The target is a lipid/polyisoprenoid-binding YceI-like domain-containing protein from Bacteroidota, possibly a single domain of it: MFLGIVAAAFLTTSCEKVKDLTSFSVSLPSPEHQFTLDSADYALKSIASETLFTYQHITVNIDSILNAHGVSSATITNGNITNVVVTILLPEDKNFDWLGSARLVAGTDLQTLSAGTQIARTGTIAPGSISVSLILDNAAITNLINNNNFYLGLYGTLLGPLPASQLTLSLNSTLVFTISPLGN

The starting binder is a 121-residue nanobody (VHH): QVQLQESGGGLVQAGGSLRLSCAASGTDFIIKVAGWYRQAPGKEREFVAAIIRDGTTDYADSVKGRFTISRDNAKNTVYLQMNSLKPEDTAVYYCAVRVINPPTLRPSRYWGQGTQVTVSS

Predicted complex (target, then binder):
């Protein structure tokens, strides 16, 4: 005689609900930064010397991002720049054949920015290039993002004179970091 | 993938005016540079005018003072106002743009099909 037992599984669980603290990545295109190079500023005085082409002040609205994800507090990790592109906008018929090298640097102080954290640098620049994607150094900038107040500086060298009296360029980049919620 | 639609070409007498339009359509694109080029029969395509997002313009010497480029960023539309037209302005006019499609930041160039402008003497 076989007795069939119907076991009703009642889940008796400890009632402590654990909040979901799953980390997530944020990817922010920086605002487009347009700048000009005037040939008078790059006269033959020191063509091979490195000079500051432009800088950009970066702030990140961390609170807005947290609020959009329903998060009241978090730590920020893995801060980095993942994409850096420099483009000649005007004149339409000019290219980067004059550019020796460039590097992107991050720091908190304009006067010492050249010695800051190097983010990216030019590799080989193909002849006739109108746009240059920089090689990433993958340097962590998490502390700069946590301060929510830093500069990016584009430094470069020339192979020769600028190809026009004025060039109008853009600097575009993508800021990436991880948000790890602490709880709501 | 940006599509350009030009309009406003046609026949006009010398000294007249025309306004060309170029409407850009597509998903998730940003126009970095917009401009107009032209090609007369038997000639190479030549630069006419360009405009960037902040409204800064550049013109070929042959049209400076007669042509005005403008843009409406809300409509993704670029205009070329052509005044004091001459028979030498007769050409096919091409809209051209350099755009980015995030997350891609390297611009790509797109051309319109062209619109005929004919200036009779």
């Amino acid at each position: 005689m076989f007795l069939g037992i119907v076991a009703a599984a009642f889940l008796t669980t400890s009632c402590e609900k654990v909040k979901d603290l799953t980390s997530f990545s944020v990817s922010l295109p920086s605002p487009e930064h347009q700048f000009t190079l005037d040939s008078a500023d790059y006269a033959l005085k020191s063509i091979a010397s490195e000079t500051l082409f432009t800088y950009q002040h970066i702030t990140v609205n961390i609170d807005s991002i947290l609020n959009a994800h329903g998060v009241s507090s978090a730590t920020i990790t893995n801060g980095n720049i993942t994409n850096v592109v420099v483009t000649i906008l005007l004149p339409e018929d000019k290219n980067f054949d004059w550019l020796g090298s460039a590097r992107l640097v991050a720091g908190t102080d304009l006067q010492t920015l050249s010695a800051g954290t190097q983010i990216a640098r030019t590799g080989t620049i193909a002849p006739g290039s109108i746009s240059v994607s920089l090689i990433l150094d993958n340097a962590a900038i998490t502390n700069l993002i946590n301060n929510n107040n830093f500069y990016l500086g584009l430094y470069g060298t020339l192979l020769g004179p600028l190809p026009a009296s004025q060039l109008t360029l853009s600097l575009n980049s993508t800021l990436v970091f991880t948000i790890s919620p602490l709880g709501n | 993938q940006v599509q350009l639609q030009e309009s406003g070409g046609g026949l006009v007498q010398a000294g007249g005016s025309l306004r060309l339009s170029c409407a850009a359509s597509g998903t998730d694109f940003i126009i970095k540079v917009a401009g107009w080029y032209r090609q007369a029969p038997g000639k190479e395509r030549e630069f006419v005018a360009a405009i960037i997002r902040d409204g800064t313009t550049d013109y070929a010497d042959s049209v400076k003072g007669r042509f005005t480029i403008s843009r409406d960023n809300a409509k993704n539309t670029v205009y070329l106002q052509m005044n004091s037209l001459k028979p030498e302005d007769t050409a096919v006019y091409y809209c051209a743009v350099r755009v980015i499609n995030p997350p891609t930041l390297r611009p790509s160039r797109y051309w319109g099909q062209g619109t005929q402008v004919t200036v009779s003497s």

The site spans several target strands and neighbouring loops. At the start, binder Lys32, Val33 and Ile52 gather around target Leu89, beside Leu90, while binder Arg98 and Arg109 form salt bridges with target Glu92. The binder's CDR3 loop extends across target Asn83, Val85, Thr87, Ser131 and Asn172. Numbering is sequential along each chain and follows no antibody scheme. All structures and outcomes are predictions, and none has been checked by experiment.

The first design changes lysine 32 to leucine in CDR1 and comes out ahead of the start in the prediction. Binder Lys32 forms a salt bridge with target Glu32 and hydrogen bonds to target Ser170 and Asn172. Leucine gives these up and keeps only the packing against target Leu89, which suggests that a nonpolar neighbour suits that residue better than a charged one. Elsewhere, binder Tyr37 gains a hydrogen bond to target Glu92, and binder Asp54 loses one to target Gln34. This design becomes the running best.

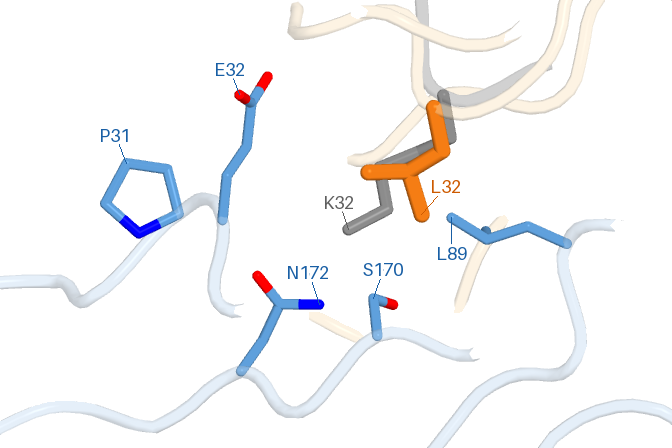
Lysine 32 to leucine near target Glu32, Leu89, Ser170 and Asn172, with the old side chain gray, the new one orange and target residues blue. In every panel, a dashed line is a polar contact in that particular model; the text follows the consensus of the predictions, so the two can differ.

Changing leucine 32 to serine together with alanine 50 to histidine puts the design far behind the running best in the prediction. No reliable pose emerges. Binder Ala50 only grazes target Leu90 and Glu92, so histidine may crowd them, while serine may cover target Leu89 poorly. Either substitution could be responsible.

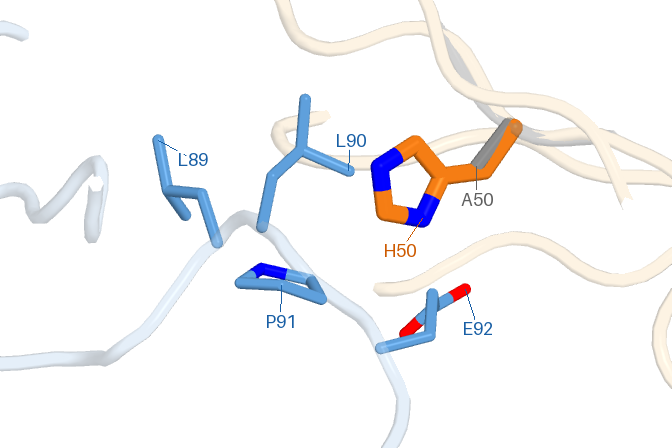
Alanine 50 to histidine, laid onto the earlier design's pose, beside target Leu89, Leu90, Pro91 and Glu92.

A design combining valine 33 to serine with arginine 53 to aspartate underperforms in silico. In the running best, binder Val33 rests against target Leu89 and Glu92, and binder Arg53 forms a salt bridge with target Glu32. The variant docks differently: its Asp53 pairs with target Lys45 and hydrogen bonds to target Thr51, while its Ser33 hardly reaches target Asp41. Lost packing, charge reversal or both may disfavor the original pose.

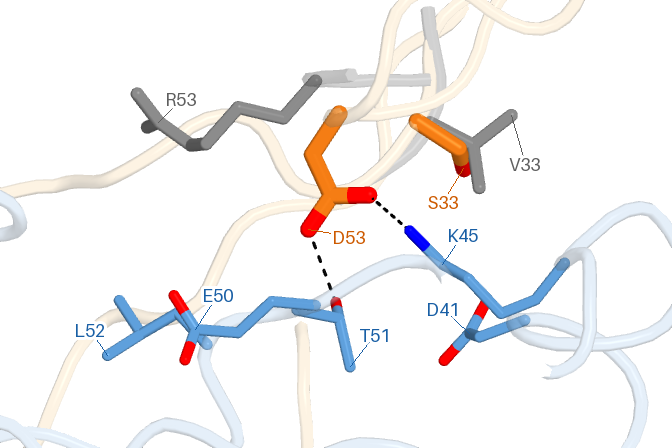
Valine 33 to serine and arginine 53 to aspartate, with the old binder laid onto the new pose near target Asp41, Lys45 and Thr51.

Arginine 53 to glutamine, made alone, comes out far behind in the prediction. Glutamine is polar but neutral and cannot reproduce the salt bridge to target Glu32. The binder can no longer be placed with confidence, suggesting that this charge pair helps to orient it.

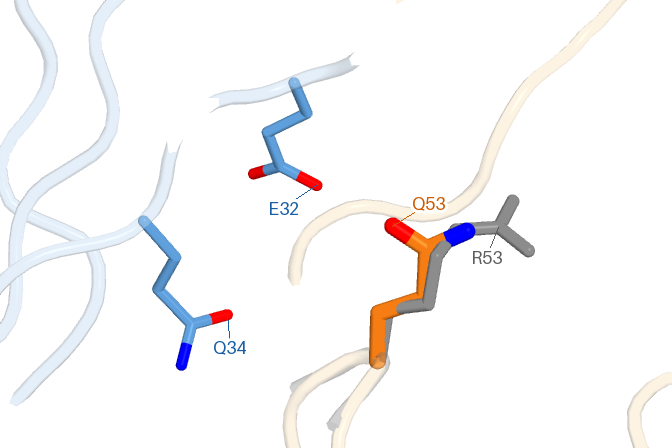
Arginine 53 to glutamine beside target Glu32 and Gln34.

With valine 33 to leucine, the design underperforms by a wide margin in silico. Leucine still meets target Leu89 but loses valine's contact with target Glu92. Since both side chains are hydrophobic, the position probably depends on valine's compact, branched shape.

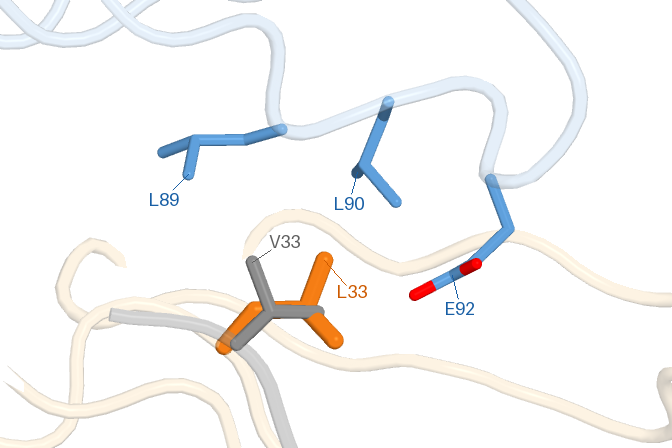
Valine 33 to leucine beside target Leu89, Leu90 and Glu92.

In CDR3, leucine 105 to serine falls behind in the prediction. Binder Leu105 lies across target Asn83, Val85, Asn172 and Ser173. Serine keeps all but Ser173 and adds a hydrogen bond to the backbone of target Asn83. The backbone of binder Pro103 also gains a bond to target Thr174, while binder Tyr37 loses its bond to target Glu92. The gains apparently do not repay the losses.

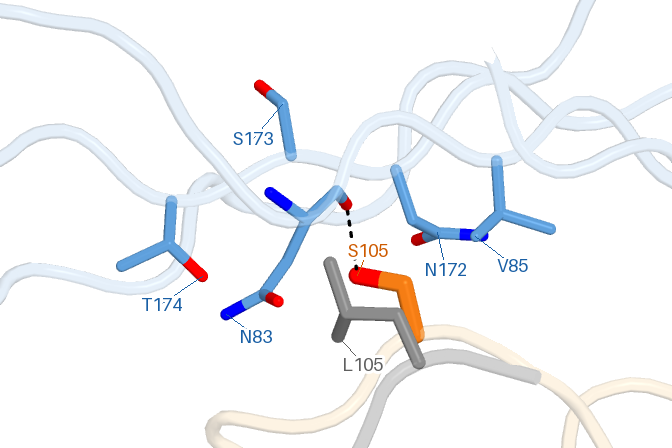
Leucine 105 to serine among target Asn83, Val85, Asn172, Ser173 and Thr174.

Aspartate 58 to serine, paired with leucine 105 to histidine, underperforms in silico. Histidine retains leucine's packing and adds hydrogen bonds to target Thr174 and the backbone of target Ser173. However, binder Ser58 scarcely reaches target Leu90, where aspartate rests, and binder Pro107 loses contact with target Thr87. The cost cannot be assigned to either substitution alone.

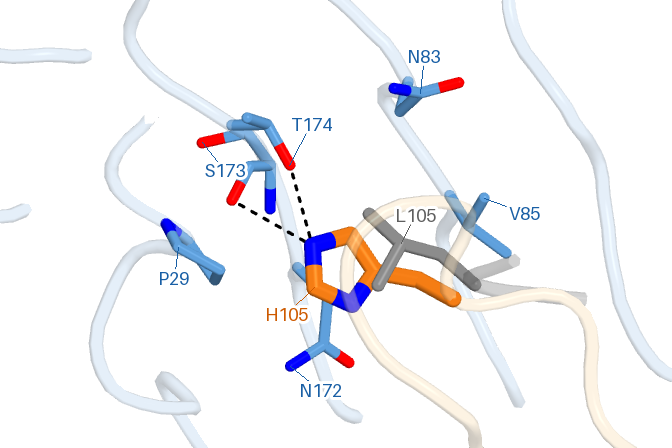
Leucine 105 to histidine among target Asn83, Val85, Asn172, Ser173 and Thr174.

Arginine 106 to lysine leaves the prediction about level with the running best. There, arginine hydrogen bonds to target Ser133, whereas lysine only brushes target Val85, Ser131 and Ser133. That bond seems to contribute little. The running best still carries Leu32 as its sole substitution.

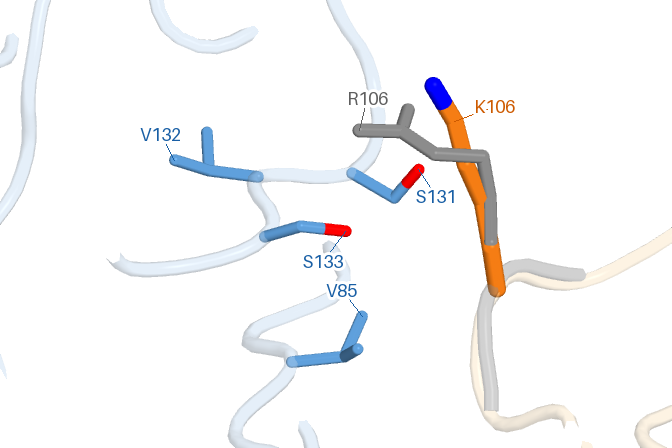
Arginine 106 to lysine near target Val85, Ser131 and Ser133.

A design combining isoleucine 52 to threonine with leucine 105 to asparagine outperforms the running best in silico. In CDR2, threonine gives up target Thr168, stays against target Leu89 and Leu90, and adds a hydrogen bond to target Gln34. Binder Asp54 and Thr56 now bond to that glutamine too, and binder Tyr37 packs against target Glu92. Binder Asn105 bonds to the backbone of target Asn83 while touching target Val85 and Asn172, and binder Arg98 loses its bonds to the backbone of target Ile88 and Leu89. The polar network around target Gln34 is a plausible source of the gain, but neither substitution is tested alone. Both are carried forward.

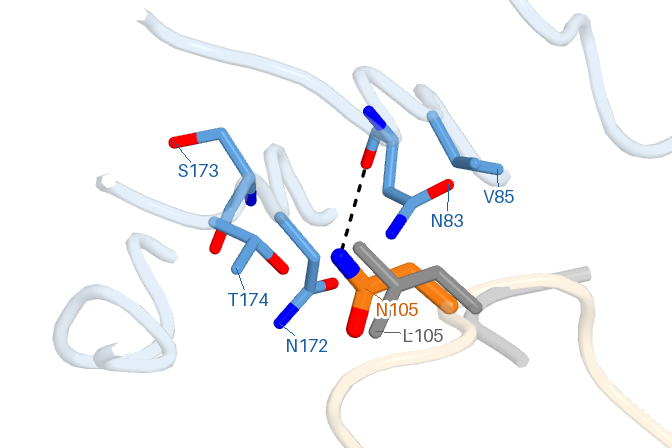
Leucine 105 to asparagine among target Asn83, Val85, Asn172, Ser173 and Thr174.

Arginine 106 to glycine comes out far behind this new running best in the prediction. Arginine now only skims target Val85 and Ser133, and glycine makes no lasting contact, so the contacts do not explain the drop. Because lysine is tolerated here, one possibility is that glycine makes CDR3 too flexible.

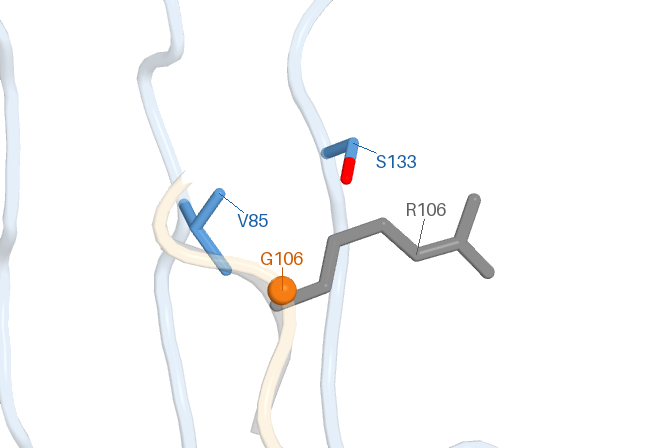
Arginine 106 to glycine near target Val85 and Ser133.

Changing proline 107 to lysine makes the design underperform heavily in silico. Both residues lie against target Thr87 and Ser131, but packing is lost between binder Tyr37 and target Glu92, and between binder Pro103 and target Thr174. A long, charged side chain may disturb how the loop sits.

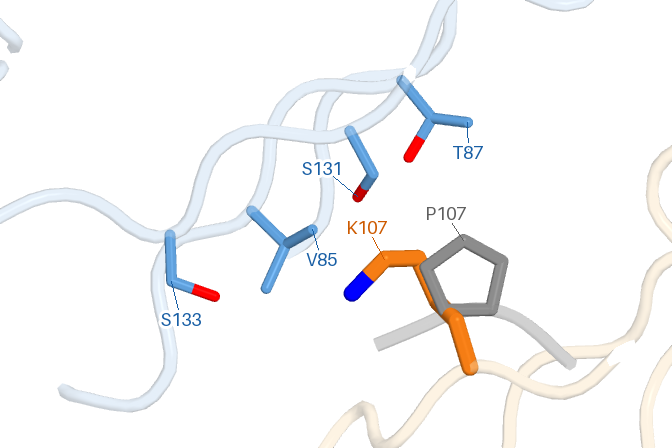
Proline 107 to lysine beside target Val85, Thr87, Ser131 and Ser133.

Reverting leucine 32 to lysine lands far behind in the prediction. Lysine recovers its salt bridge to target Glu32 and its hydrogen bonds to target Ser170 and Asn172, but binder Arg53 loses its own bridge to that glutamate. The two positive side chains may compete for one partner, a conflict that leucine avoids.

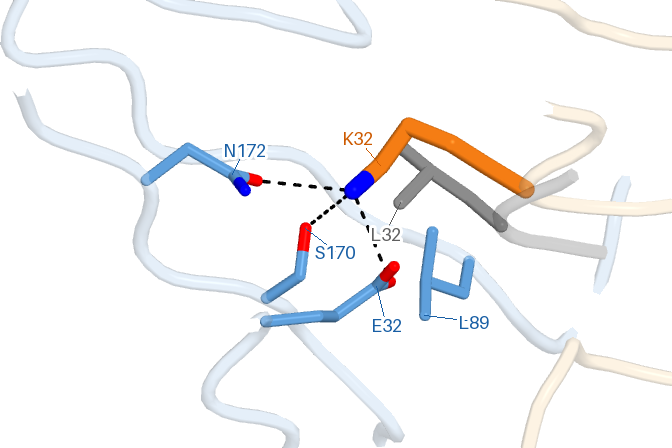
Leucine 32 to lysine near target Glu32, Leu89, Ser170 and Asn172.

Valine 33 to lysine strongly underperforms in silico. The packing against target Leu89 disappears, and lysine finds no stable partner. Binder Arg53 also loses packing against target Glu32, and binder Thr56 its bond to target Gln34. This again points to a need for a small nonpolar residue.

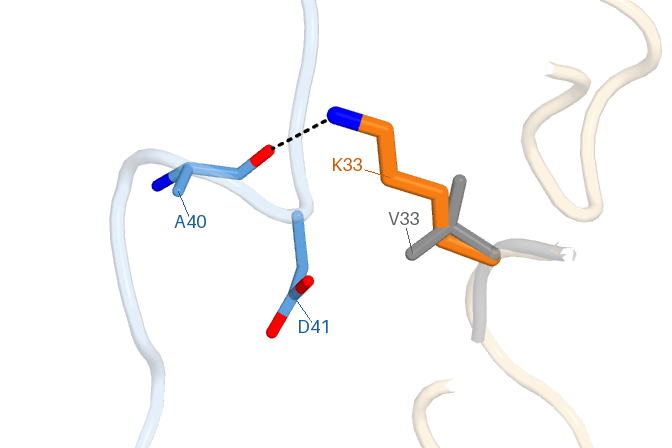
Valine 33 to lysine, with the old binder laid onto the new pose near target Ala40 and Asp41.

Together, arginine 53 to proline and aspartate 54 to tyrosine come out far behind in the prediction. The pose shifts, and proline forfeits the salt bridge to target Glu32. Tyrosine stays against target Gln34 but trades the hydrogen bond there for one to the backbone of target Glu32. As with glutamine at position 53, the missing charge is a likely cause, though tyrosine may contribute.

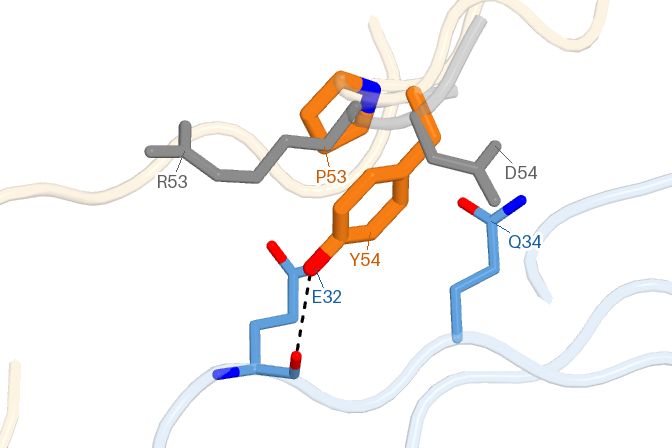
Arginine 53 to proline and aspartate 54 to tyrosine beside target Glu32 and Gln34.

The design with aspartate 58 to phenylalanine underperforms in silico. The ring keeps aspartate's contact with target Leu90 and extends to target Pro91. Such nonpolar packing looks favorable, so the contacts leave this result unexplained.

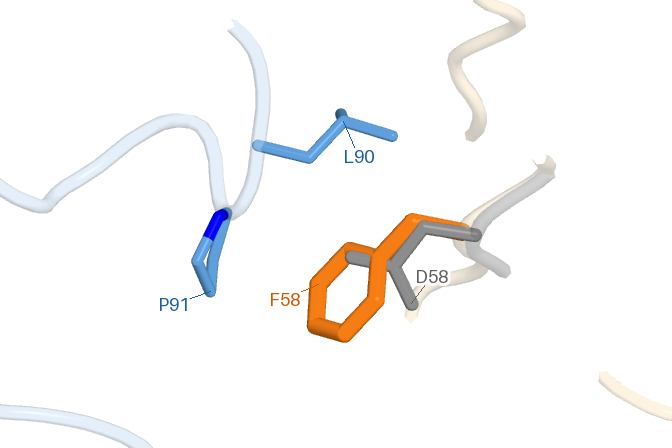
Aspartate 58 to phenylalanine beside target Leu90 and Pro91.

Proline 107 to valine comes out ahead in the prediction. Valine keeps the contact with target Ser131 and releases target Thr87, which binder Leu32 now covers. Binder Asn105 shifts its packing from target Asn172 to Asn83, and binder Tyr37 loses packing against target Glu92. A compact, uncharged residue without proline's backbone constraint may let the loops settle better. Val107 joins the running best.

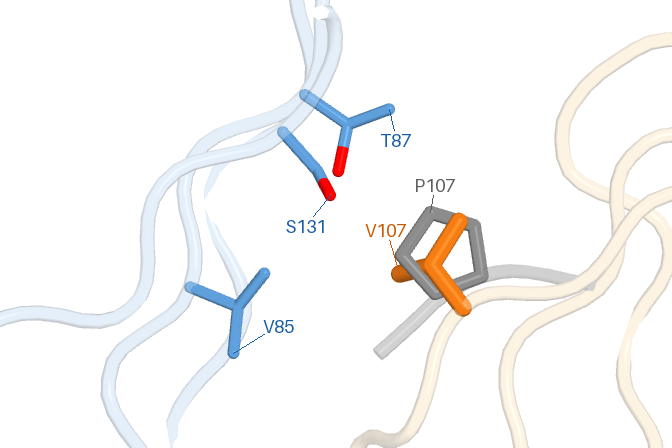
Proline 107 to valine beside target Val85, Thr87 and Ser131.

With threonine 104 to serine, the design performs about equally in silico. Either side chain only grazes target Asn83, so threonine's extra methyl group appears to matter little. The running best is unchanged.

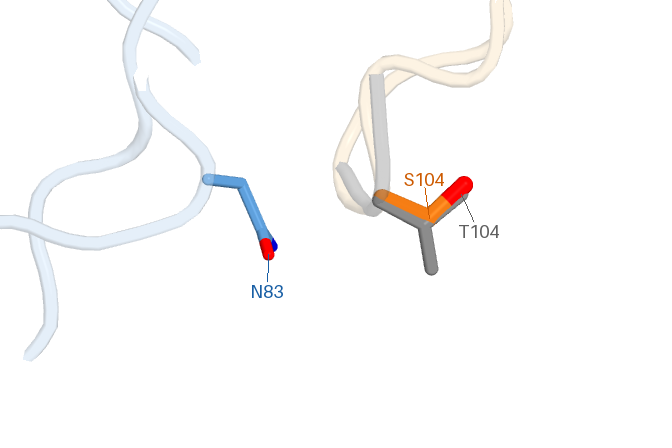
Threonine 104 to serine near target Asn83.

The best design overall carries lysine 32 to leucine, isoleucine 52 to threonine, leucine 105 to asparagine and proline 107 to valine. It comes out far ahead of the start in the prediction, and its interface is modelled with confidence.

Its sequence is: QVQLQESGGGLVQAGGSLRLSCAASGTDFIILVAGWYRQAPGKEREFVAAITRDGTTDYADSVKGRFTISRDNAKNTVYLQMNSLKPEDTAVYYCAVRVINPPTNRVSRYWGQGTQVTVSS

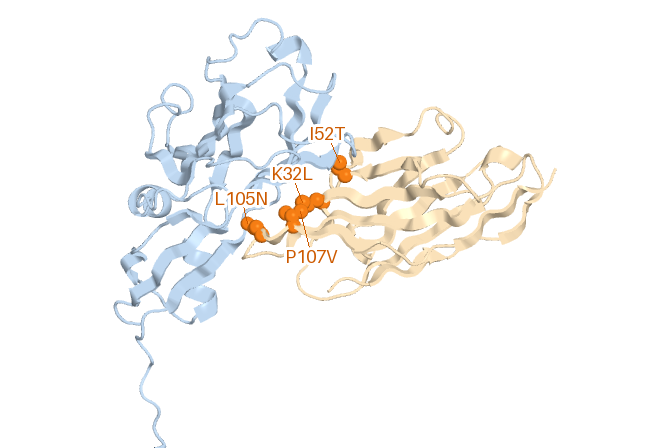
The final complex, with the target pale blue, the binder pale orange and the side chains that differ from the start as orange spheres.

Against this target, the predictions favor closely fitted nonpolar cover for target Leu89, supplied by leucine at binder position 32 and valine at 33. Around that patch, the favored design meets the target's acids with positive charge: binder Arg53 sits by target Glu32, although only packing remains there in the final model, and binder Arg98 and Arg109, neither of them varied, pair with target Glu92. Small polar residues at binder positions 52, 54 and 56 hydrogen bond to target Gln34, and binder Asp58 rests on target Leu90. In CDR3, the predictions favor valine at 107 and, in combination with Thr52, asparagine at 105 against target Asn83 and Val85. Conservative substitutions at 104 and 106 are tolerated.

The predictions disfavor lysine at binder positions 32, 33 and 107, a larger side chain at 33, loss of the positive charge at 53, phenylalanine at 58, serine at 105 and glycine at 106. Added hydrogen bonds alone are a poor guide, since those from binder Arg98 to the target backbone return in several designs that fall far behind. What the predictions favor is a snug hydrophobic centre with matched polar and charged partners around it.